Q: The target is a DUF4174 domain-containing protein from Vibrio inusitatus, with this sequence: MASMKNGKEINSLSDFKWNYRVILINQLHSDIDFQNVLNTMSSEISERHIAWFLLTEGDVISNLNVRLSNDIQLQMQNTTASSNVVLIGKDGGIKMKLDELDLPAIFREIDSMPMRQAEMNNQLL

The starting binder is a nanobody of 118 residues: QVKLEESGGGLVQAGGSLRLSCAASGSTFSRYTMGWFRQAPGKEREFVADINSDGSDTYYADSVKGRFTIYRDNYKNTVYLQMNSLKPEDTAVYYCNAHDSATDVMYWGQGTQVTVSS

The two are predicted to dock like this:
């Protein structure tokens, strides 16, 4: 499917609350091809309701087809200022900080949480 | 751990107002992020609004911004949803939610029906 422009502009990380877990990845200081890693794990990412955002020079790449305001882009930059990778839960709270992307570790962290365990057992939200 | 009981639902005409209440018992209410979700027939449960433990931060789904207001009274262990300018598409069962960010456990009420007639 070709990507479709989303008419909705996202202005804050809080706009993802209760819909997505968020992974922010600052790639400004890395030569690793994180996009290839993320695409390889797309099924596991989708199953866990993860929206990921890869901060590159001049652009933010994502698995969501959304427009990002300058305000949320600055928020993302500030959130990753001290750690290159940040996991944000569906509640909007920071759950994990890493220096480099480690999807297996992130998946284990998510899978250990009661909200994720309820989702896997087909319980409400 | 905590028990939640919603009230204040009912039938209201479009353009009208309604206030939902959710009383919490059992555990320390002031620790939780409180929220409202709703589920219309044939649809998935969707987020409406939440409020952090001391009431300083609120967030709303786009569909209700400017019309709904969430607030809490930690003395009464109660969270409220003031719903103004109601539309038929607001018709749903509304559920109170408490989330403990330290444990990631969510607690749910039984729901209260809101029906908005045209």
């Amino acid at each position: 499917m070709a990507s479709m422009k989303n008419g909705k502009e996202i202005n804050s990380l809080s706009d993802f609350k209760w819909n997505y877990r968020v992974i922010l990845i600052n790639q400004l200081h890395s030569d690793i091809d994180f996009q290839n890693v993320l695409n390889t794990m797309s099924s596991e990412i989708s199953e866990r309701h993860i929206a990921w955002f890869l901060l590159t020079e001049g652009d933010v790449i994502s698995n969501l087809n959304v427009r990002l305001s300058n305000d949320i882009q600055l928020q993302m930059q500030n959130t990753t200022a001290s750690s290159n990778v940040v996991l944000i839960g569906k509640d909007g709270g920071i759950k994990m900080k890493l220096d480099e992307l480690d999807l297996p570790a992130i998946f284990r962290e998510i899978d250990s949480m009661p909200m994720r365990q309820a989702e896997m057992n087909n319980q409400l939200l | 751990q905590v028990k939640l009981e919603e009230s204040g639902g009912g039938l209201v005409q479009a353009g009208g107002s309604l206030r939902l209440s959710c009383a919490a018992s059992g555990s320390t209410f002031s620790r939780y992020t409180m929220g409202w979700f709703r589920q219309a027939p044939g649809k998935e449960r969707e987020f409406v609004a939440d409020i952090n433990s001391d009431g300083s931060d609120t967030y709303y789904a786009d569909s209700v911004k400017g019309r709904f207001t969430i607030y809490r009274d930690n003395y009464k262990n109660t969270v409220y949803l003031q719903m103004n300018s109601l539309k038929p598409e607001d018709t749903a069962v509304y559920y109170c939610n408490a989330h403990d960010s330290a444990t990631d456990v969510m607690y749910w009420g039984q729901g209260t029906q809101v029906t908005v007639s045209s």

How does it sit on the target?

A: Every structure and binding effect here is computed, not measured. Numbering runs sequentially along each chain, without an antibody scheme.

The binder's F37, F47, H99 and M106 gather around target W18. In CDR2, D50 hydrogen-bonds to that tryptophan and forms a salt bridge with target K17, while binder Y59 lies against target S14 and D15. CDR3 residues H99, D104, V105 and M106 between them cover target D91, M113, P114 and M115. In the framework, D62 pairs with target K8, R45 meets target L124, and F37 and W108 touch target L125.

Q: Does the binder mutation D104L sacrifice binding strength?

A: Yes, a great deal of predicted strength is lost. The aspartate rests against target M113, P114 and M115 and hydrogen-bonds to the M115 backbone. The leucine variant cannot be placed reliably, so its contacts are unknown. Leucine is similarly shaped but has no side-chain oxygen for that bond, which may explain the loss.

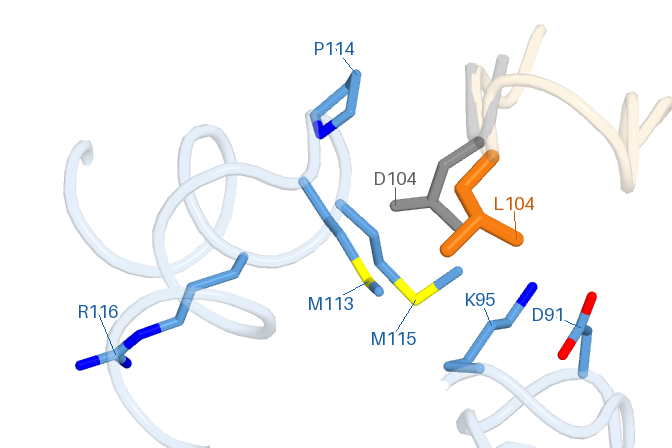
D104L laid onto the earlier pose, with the old side chain gray, the new one orange and target residues, including M113, P114 and M115, blue. Throughout, dashed lines are the polar contacts of just the one model drawn; the text goes by what most predictions agree on, which may be fewer bonds.

Q: Is D104I a favourable change?

A: No, it is predicted to be strongly unfavourable, and no dependable binding arrangement emerges. Isoleucine also lacks a group to bond with the backbone of target M115. The nearby methionines and proline make this patch look oily, but a hydrophobic side chain apparently does not suffice.

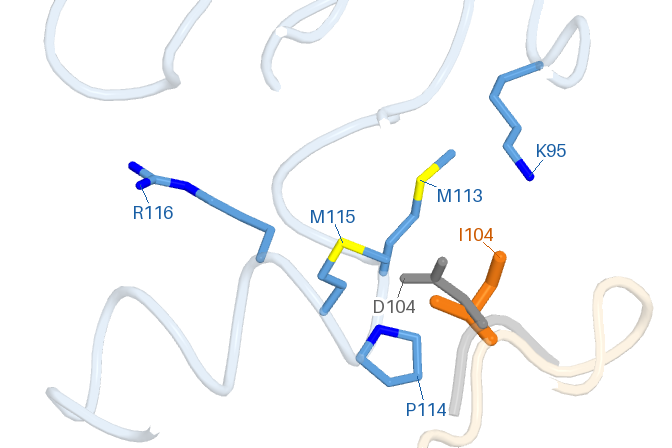
D104I overlaid on the earlier pose, near target M113, P114 and M115.

Q: Say whether D104E raises binding.

A: It doesn't; it lowers predicted binding. Glutamate still touches target M113 and M115 and gains a salt bridge with target K95, but it loses the P114 contact and the backbone bond, and approaches the like charge of target D91.

Elsewhere, binder S101 gains hydrogen bonds to target D91 and K95, binder Y59 trades its bond to target D15 for contact with target K17, and binder H99 leaves target M115. The extra methylene probably carries the charge beyond its best position.

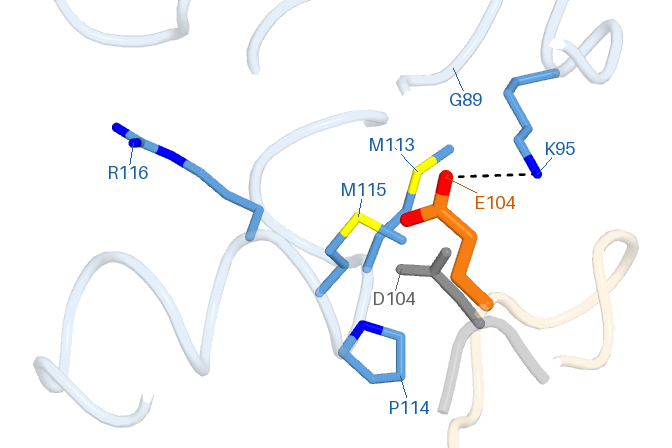
D104E beside target K95, M113, P114 and M115.

Q: Does D104W cost binding strength?

A: Yes, the predicted cost is large, and the variant has no trustworthy placement. A bulky indole probably cannot fit where the small aspartate meets the backbone of target M115. The starting design remains the running best.

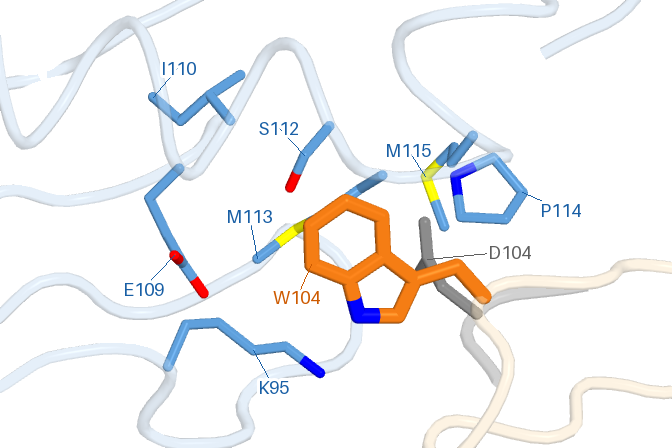
D104W superimposed on the earlier pose, with target K95, M113, P114 and M115.

Q: Could you say whether H99Y is favourable for binding?

A: Yes, it is predicted to be favourable, and it becomes the running best. Tyrosine keeps this CDR3 position's contacts with target W18, D91 and M115, and adds hydrogen bonds to target D91 and K95. It seems to suit a mixed surface, offering a ring to the nonpolar residues and a hydroxyl that reaches the charged ones.

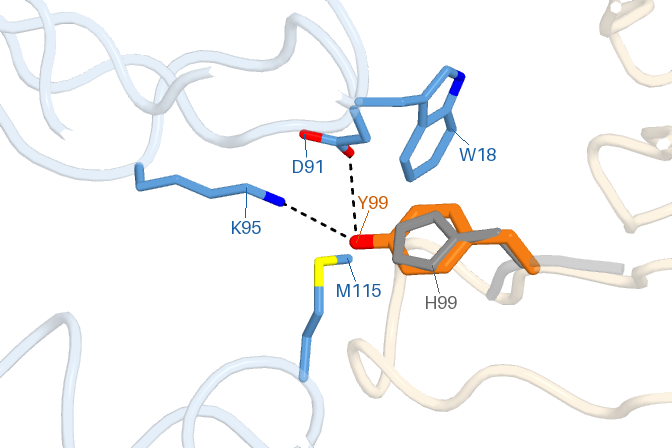
H99Y among target W18, D91, K95 and M115.

Q: With H99Y carried forward, does Y99L/S101K sacrifice strength?

A: Yes, modelled strength drops sharply, and the complex becomes uncertain. Leucine gives up the ring beside target W18 and the hydroxyl that bonds to target D91 and K95. Binder S101 only grazes D91, and a lysine there might be attracted by that aspartate or repelled by K95. The effects of the two mutations cannot be separated.

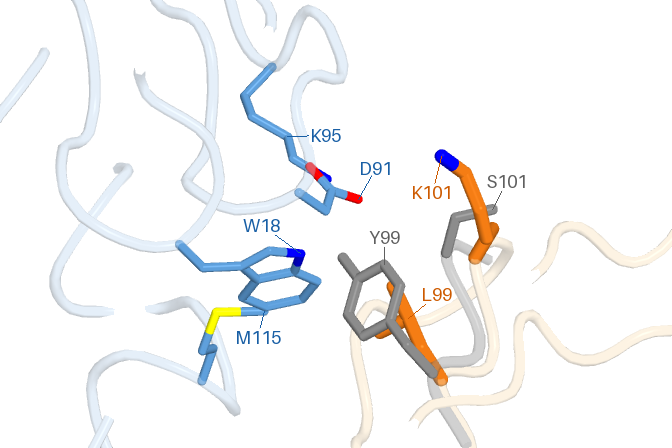
Y99L/S101K with target W18, D91, K95 and M115.

Q: Is D50S, in CDR2, a favourable change?

A: No, the prediction is very unfavourable. The aspartate holds target K17 by a salt bridge and target W18 by a hydrogen bond, whereas the serine variant finds no convincing position. Shorter and uncharged, serine cannot form the salt bridge and may not reach the tryptophan.

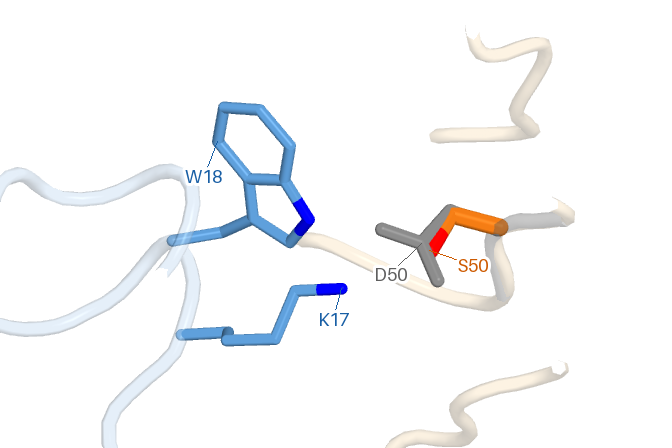
D50S laid onto the earlier pose, next to target K17 and W18.

Q: Say whether T103V/D104H raises binding.

A: It doesn't; computed binding falls steeply. In the running best, binder T103 brushes target P114, while binder D104 touches P114 and M115 and bonds to the latter's backbone. The new contacts cannot be determined. Earlier variants make the loss of aspartate the likelier cause, though valine may contribute.

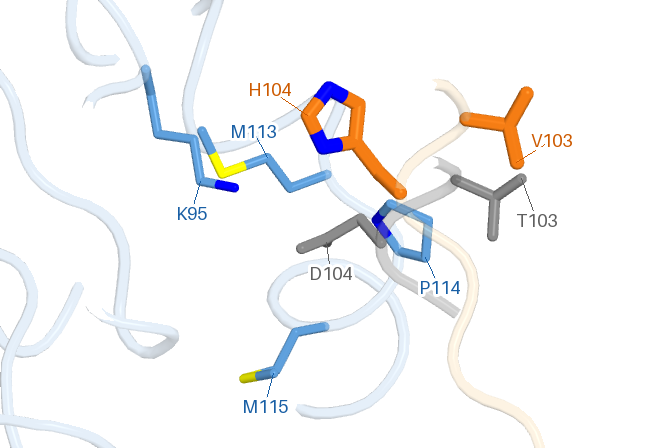
T103V/D104H near target K95, M113, P114 and M115.

Q: Does Y59I/D104S give up binding strength?

A: Yes, much of the predicted strength goes, along with any reliable placement. Isoleucine removes the CDR2 tyrosine that lies against target S14 and hydrogen-bonds to target D15. Serine is polar but may be too short to replace aspartate at the backbone of target M115. Either mutation could be responsible.

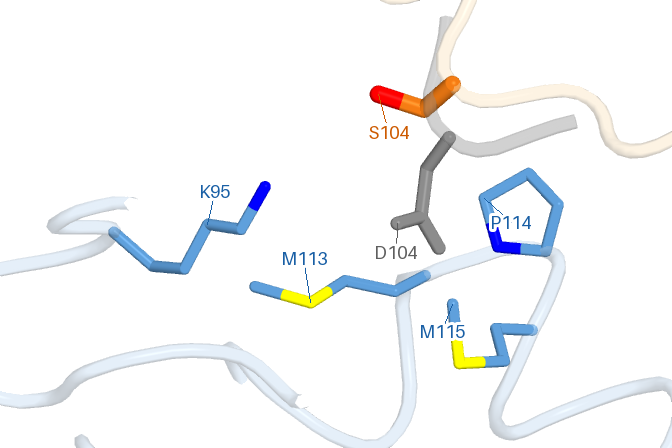
D104S from this variant, overlaid on the earlier pose beside target P114 and M115.

Q: Would D57E/V105Y be favourable?

A: It is predicted to be neutral, so neither mutation is kept. Binder position 57 makes no lasting target contact with either acid. At binder position 105, tyrosine rests on target P114 as valine does, and binder W108 picks up contact with target L125. The larger ring finds no new partner, which may be why little changes.

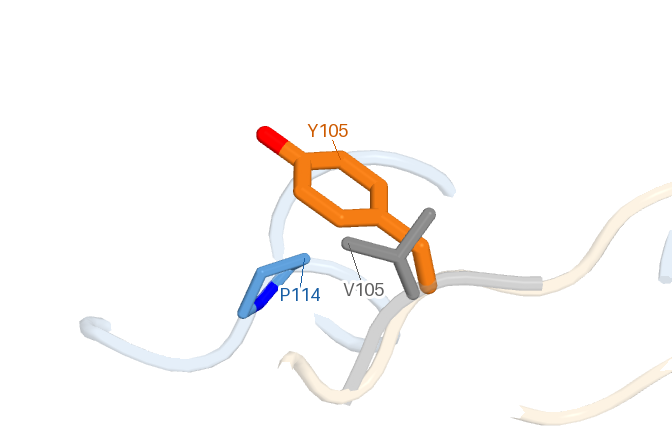
V105Y beside target P114.

Q: Say whether T103K raises binding.

A: It doesn't; expected binding is lower. Threonine and lysine both only skim target P114, but in the variant, binder V105 loses its contact with that proline. The long, charged side chain may disturb how CDR3 sits, costing a neighbour its contact.

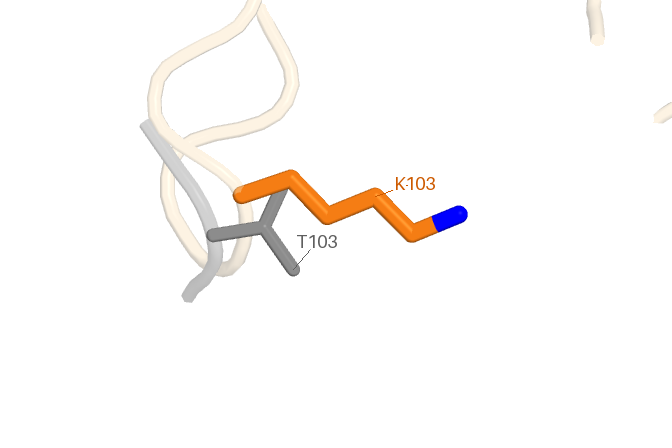
T103K, with no target residue close enough to be drawn.

Q: Does D104Y sacrifice strength?

A: Yes, the computed loss is large, and the variant's position on the target is unresolved. Tyrosine can form hydrogen bonds, but its hydroxyl lies at the far end of a rigid ring, probably too far out to reproduce aspartate's bond to the backbone of target M115.

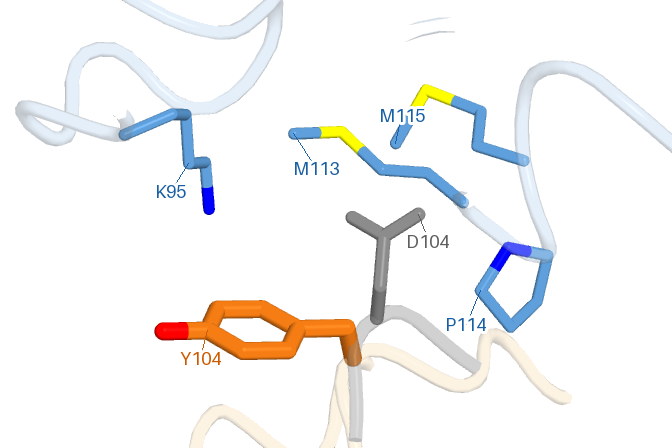
D104Y superimposed on the earlier pose, near target M113, P114 and M115.

Q: Is D50E/D104N favourable for binding?

A: No, it is predicted to be highly unfavourable, with no credible complex to inspect. Glutamate keeps the charge that faces target K17 and W18 but lengthens its reach. Asparagine keeps the shape that meets target M115 but drops the charge. At least one of these conservative changes seems poorly tolerated, though the pair cannot show which.

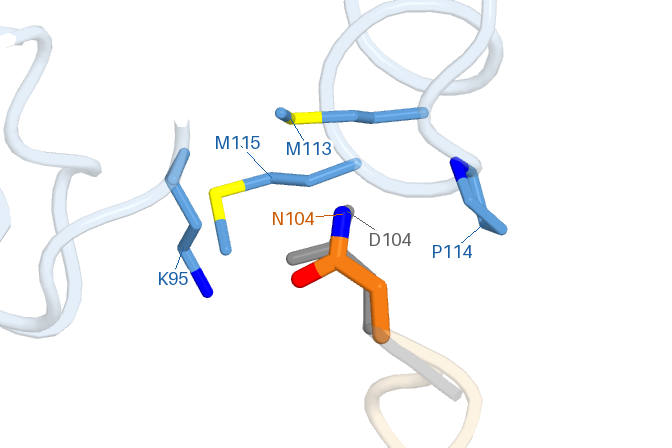
D104N from this variant, laid onto the earlier pose with target K95, P114 and M115.

Q: Say whether Y59N/M106Q raises binding.

A: It does in the prediction, and this variant, which retains H99Y, becomes the running best. Binder Y59 lies against target S14 and D15 and bonds to D15, whereas asparagine only brushes target S14 and K17. Binder M106 touches target W18 and M115, whereas glutamine keeps just M115. These reduced contacts do not explain the gain, and neither mutation can be credited alone.

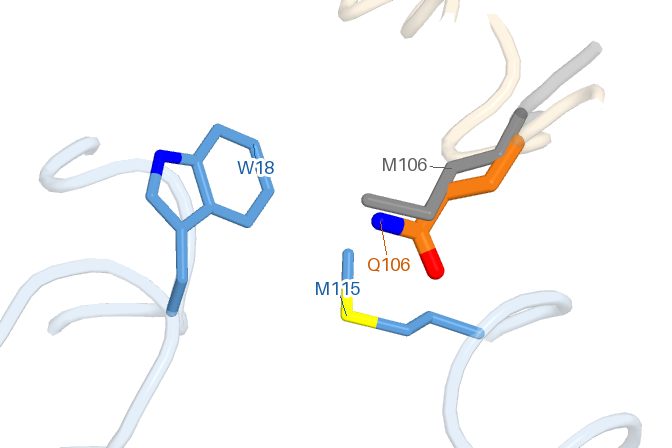
M106Q with target W18 and M115.

Q: On that new running best, does D104F sacrifice strength?

A: Yes, predicted strength falls a long way. Here binder D104 rests on target P114 and bonds to the backbone of target M115 through both its side chain and its own backbone. The variant cannot be positioned with confidence. Phenylalanine cannot make the side-chain bond, and its bulk may push the backbones apart.

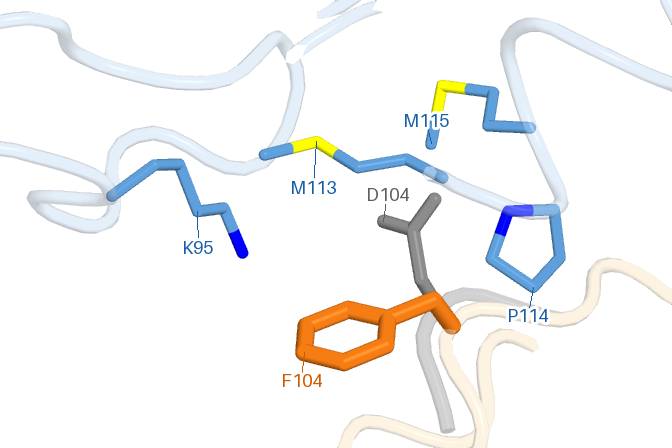
D104F overlaid on the earlier pose, beside target M113, P114 and M115.

Q: Is D104Y/Q106L a favourable change?

A: No, it is modelled as far weaker, and its contacts are uncertain. It replaces both the aspartate bonded to target M115 and the glutamine lying against that residue. D104Y alone is very damaging in the previous running best, so it could account for this result, and leucine does not rescue it.

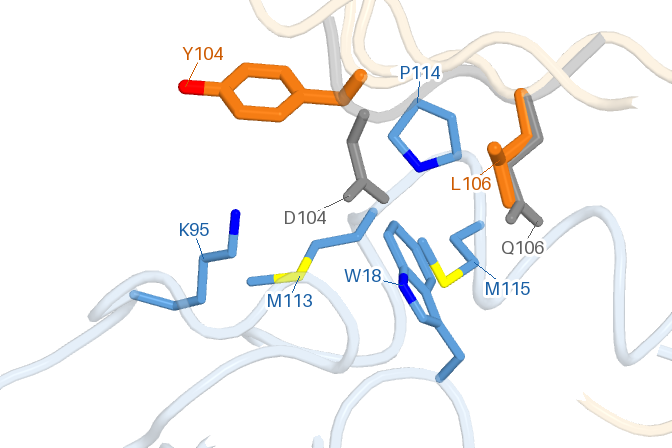
D104Y/Q106L laid onto the earlier pose, with target W18, P114 and M115.

Q: Say whether S101P/D104S raises binding.

A: It doesn't; predicted binding is much lower, with no well-defined arrangement. Binder S101 makes only glancing contact with target D91, but proline restricts the backbone and could reshape CDR3. D104S again removes the carboxylate facing target M115. Both variants containing D104S fare poorly, although neither isolates it.

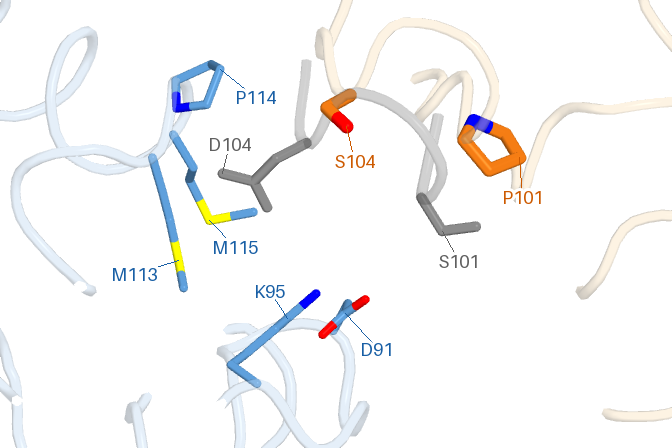
S101P/D104S superimposed on the earlier pose, near target D91, K95, P114 and M115.

Q: Which design is best overall?

A: It is H99Y/Y59N/M106Q, which has a confidently modelled interface and is predicted to bind far better than the start. Its sequence is: QVKLEESGGGLVQAGGSLRLSCAASGSTFSRYTMGWFRQAPGKEREFVADINSDGSDTNYADSVKGRFTIYRDNYKNTVYLQMNSLKPEDTAVYYCNAYDSATDVQYWGQGTQVTVSS

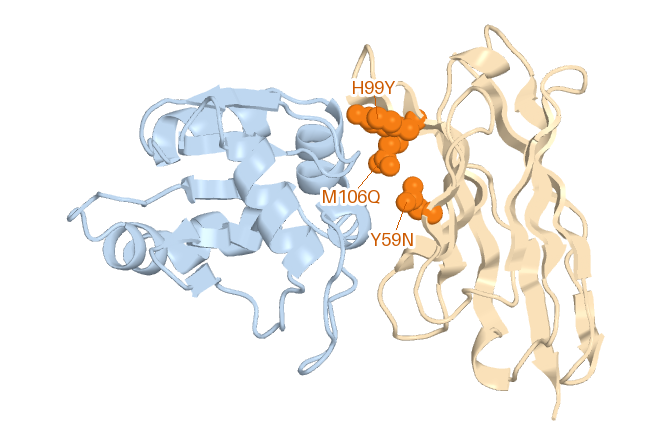
The whole final complex, with the target pale blue, the binder pale orange and the side chains changed by H99Y/Y59N/M106Q as orange spheres.

Q: What does this target want from a binder?

A: The predictions favour aromatic residues around target W18, supplied by binder F37, F47 and Y99, together with closely fitted polar groups. Tyrosine at 99 serves both roles, bonding to target D91 in the final design, and is the only improvement traced to a single mutation. Aspartate is favoured at binder position 50, facing target K17 and W18, and at binder position 104, facing the backbone of target M115. Around these, binder D62 pairs with target K8, binder R45 bonds to the backbone of target L124, and binder V105 covers target P114.

There is more freedom elsewhere in the binder: D57E/V105Y is tolerated, and N59 with Q106 is favoured as a pair. The predictions argue against serine at 50, lysine at 103 and the Y99L/S101K combination. Most consistently, they argue against replacing D104, where aliphatic and aromatic side chains are very costly and even glutamate falls short.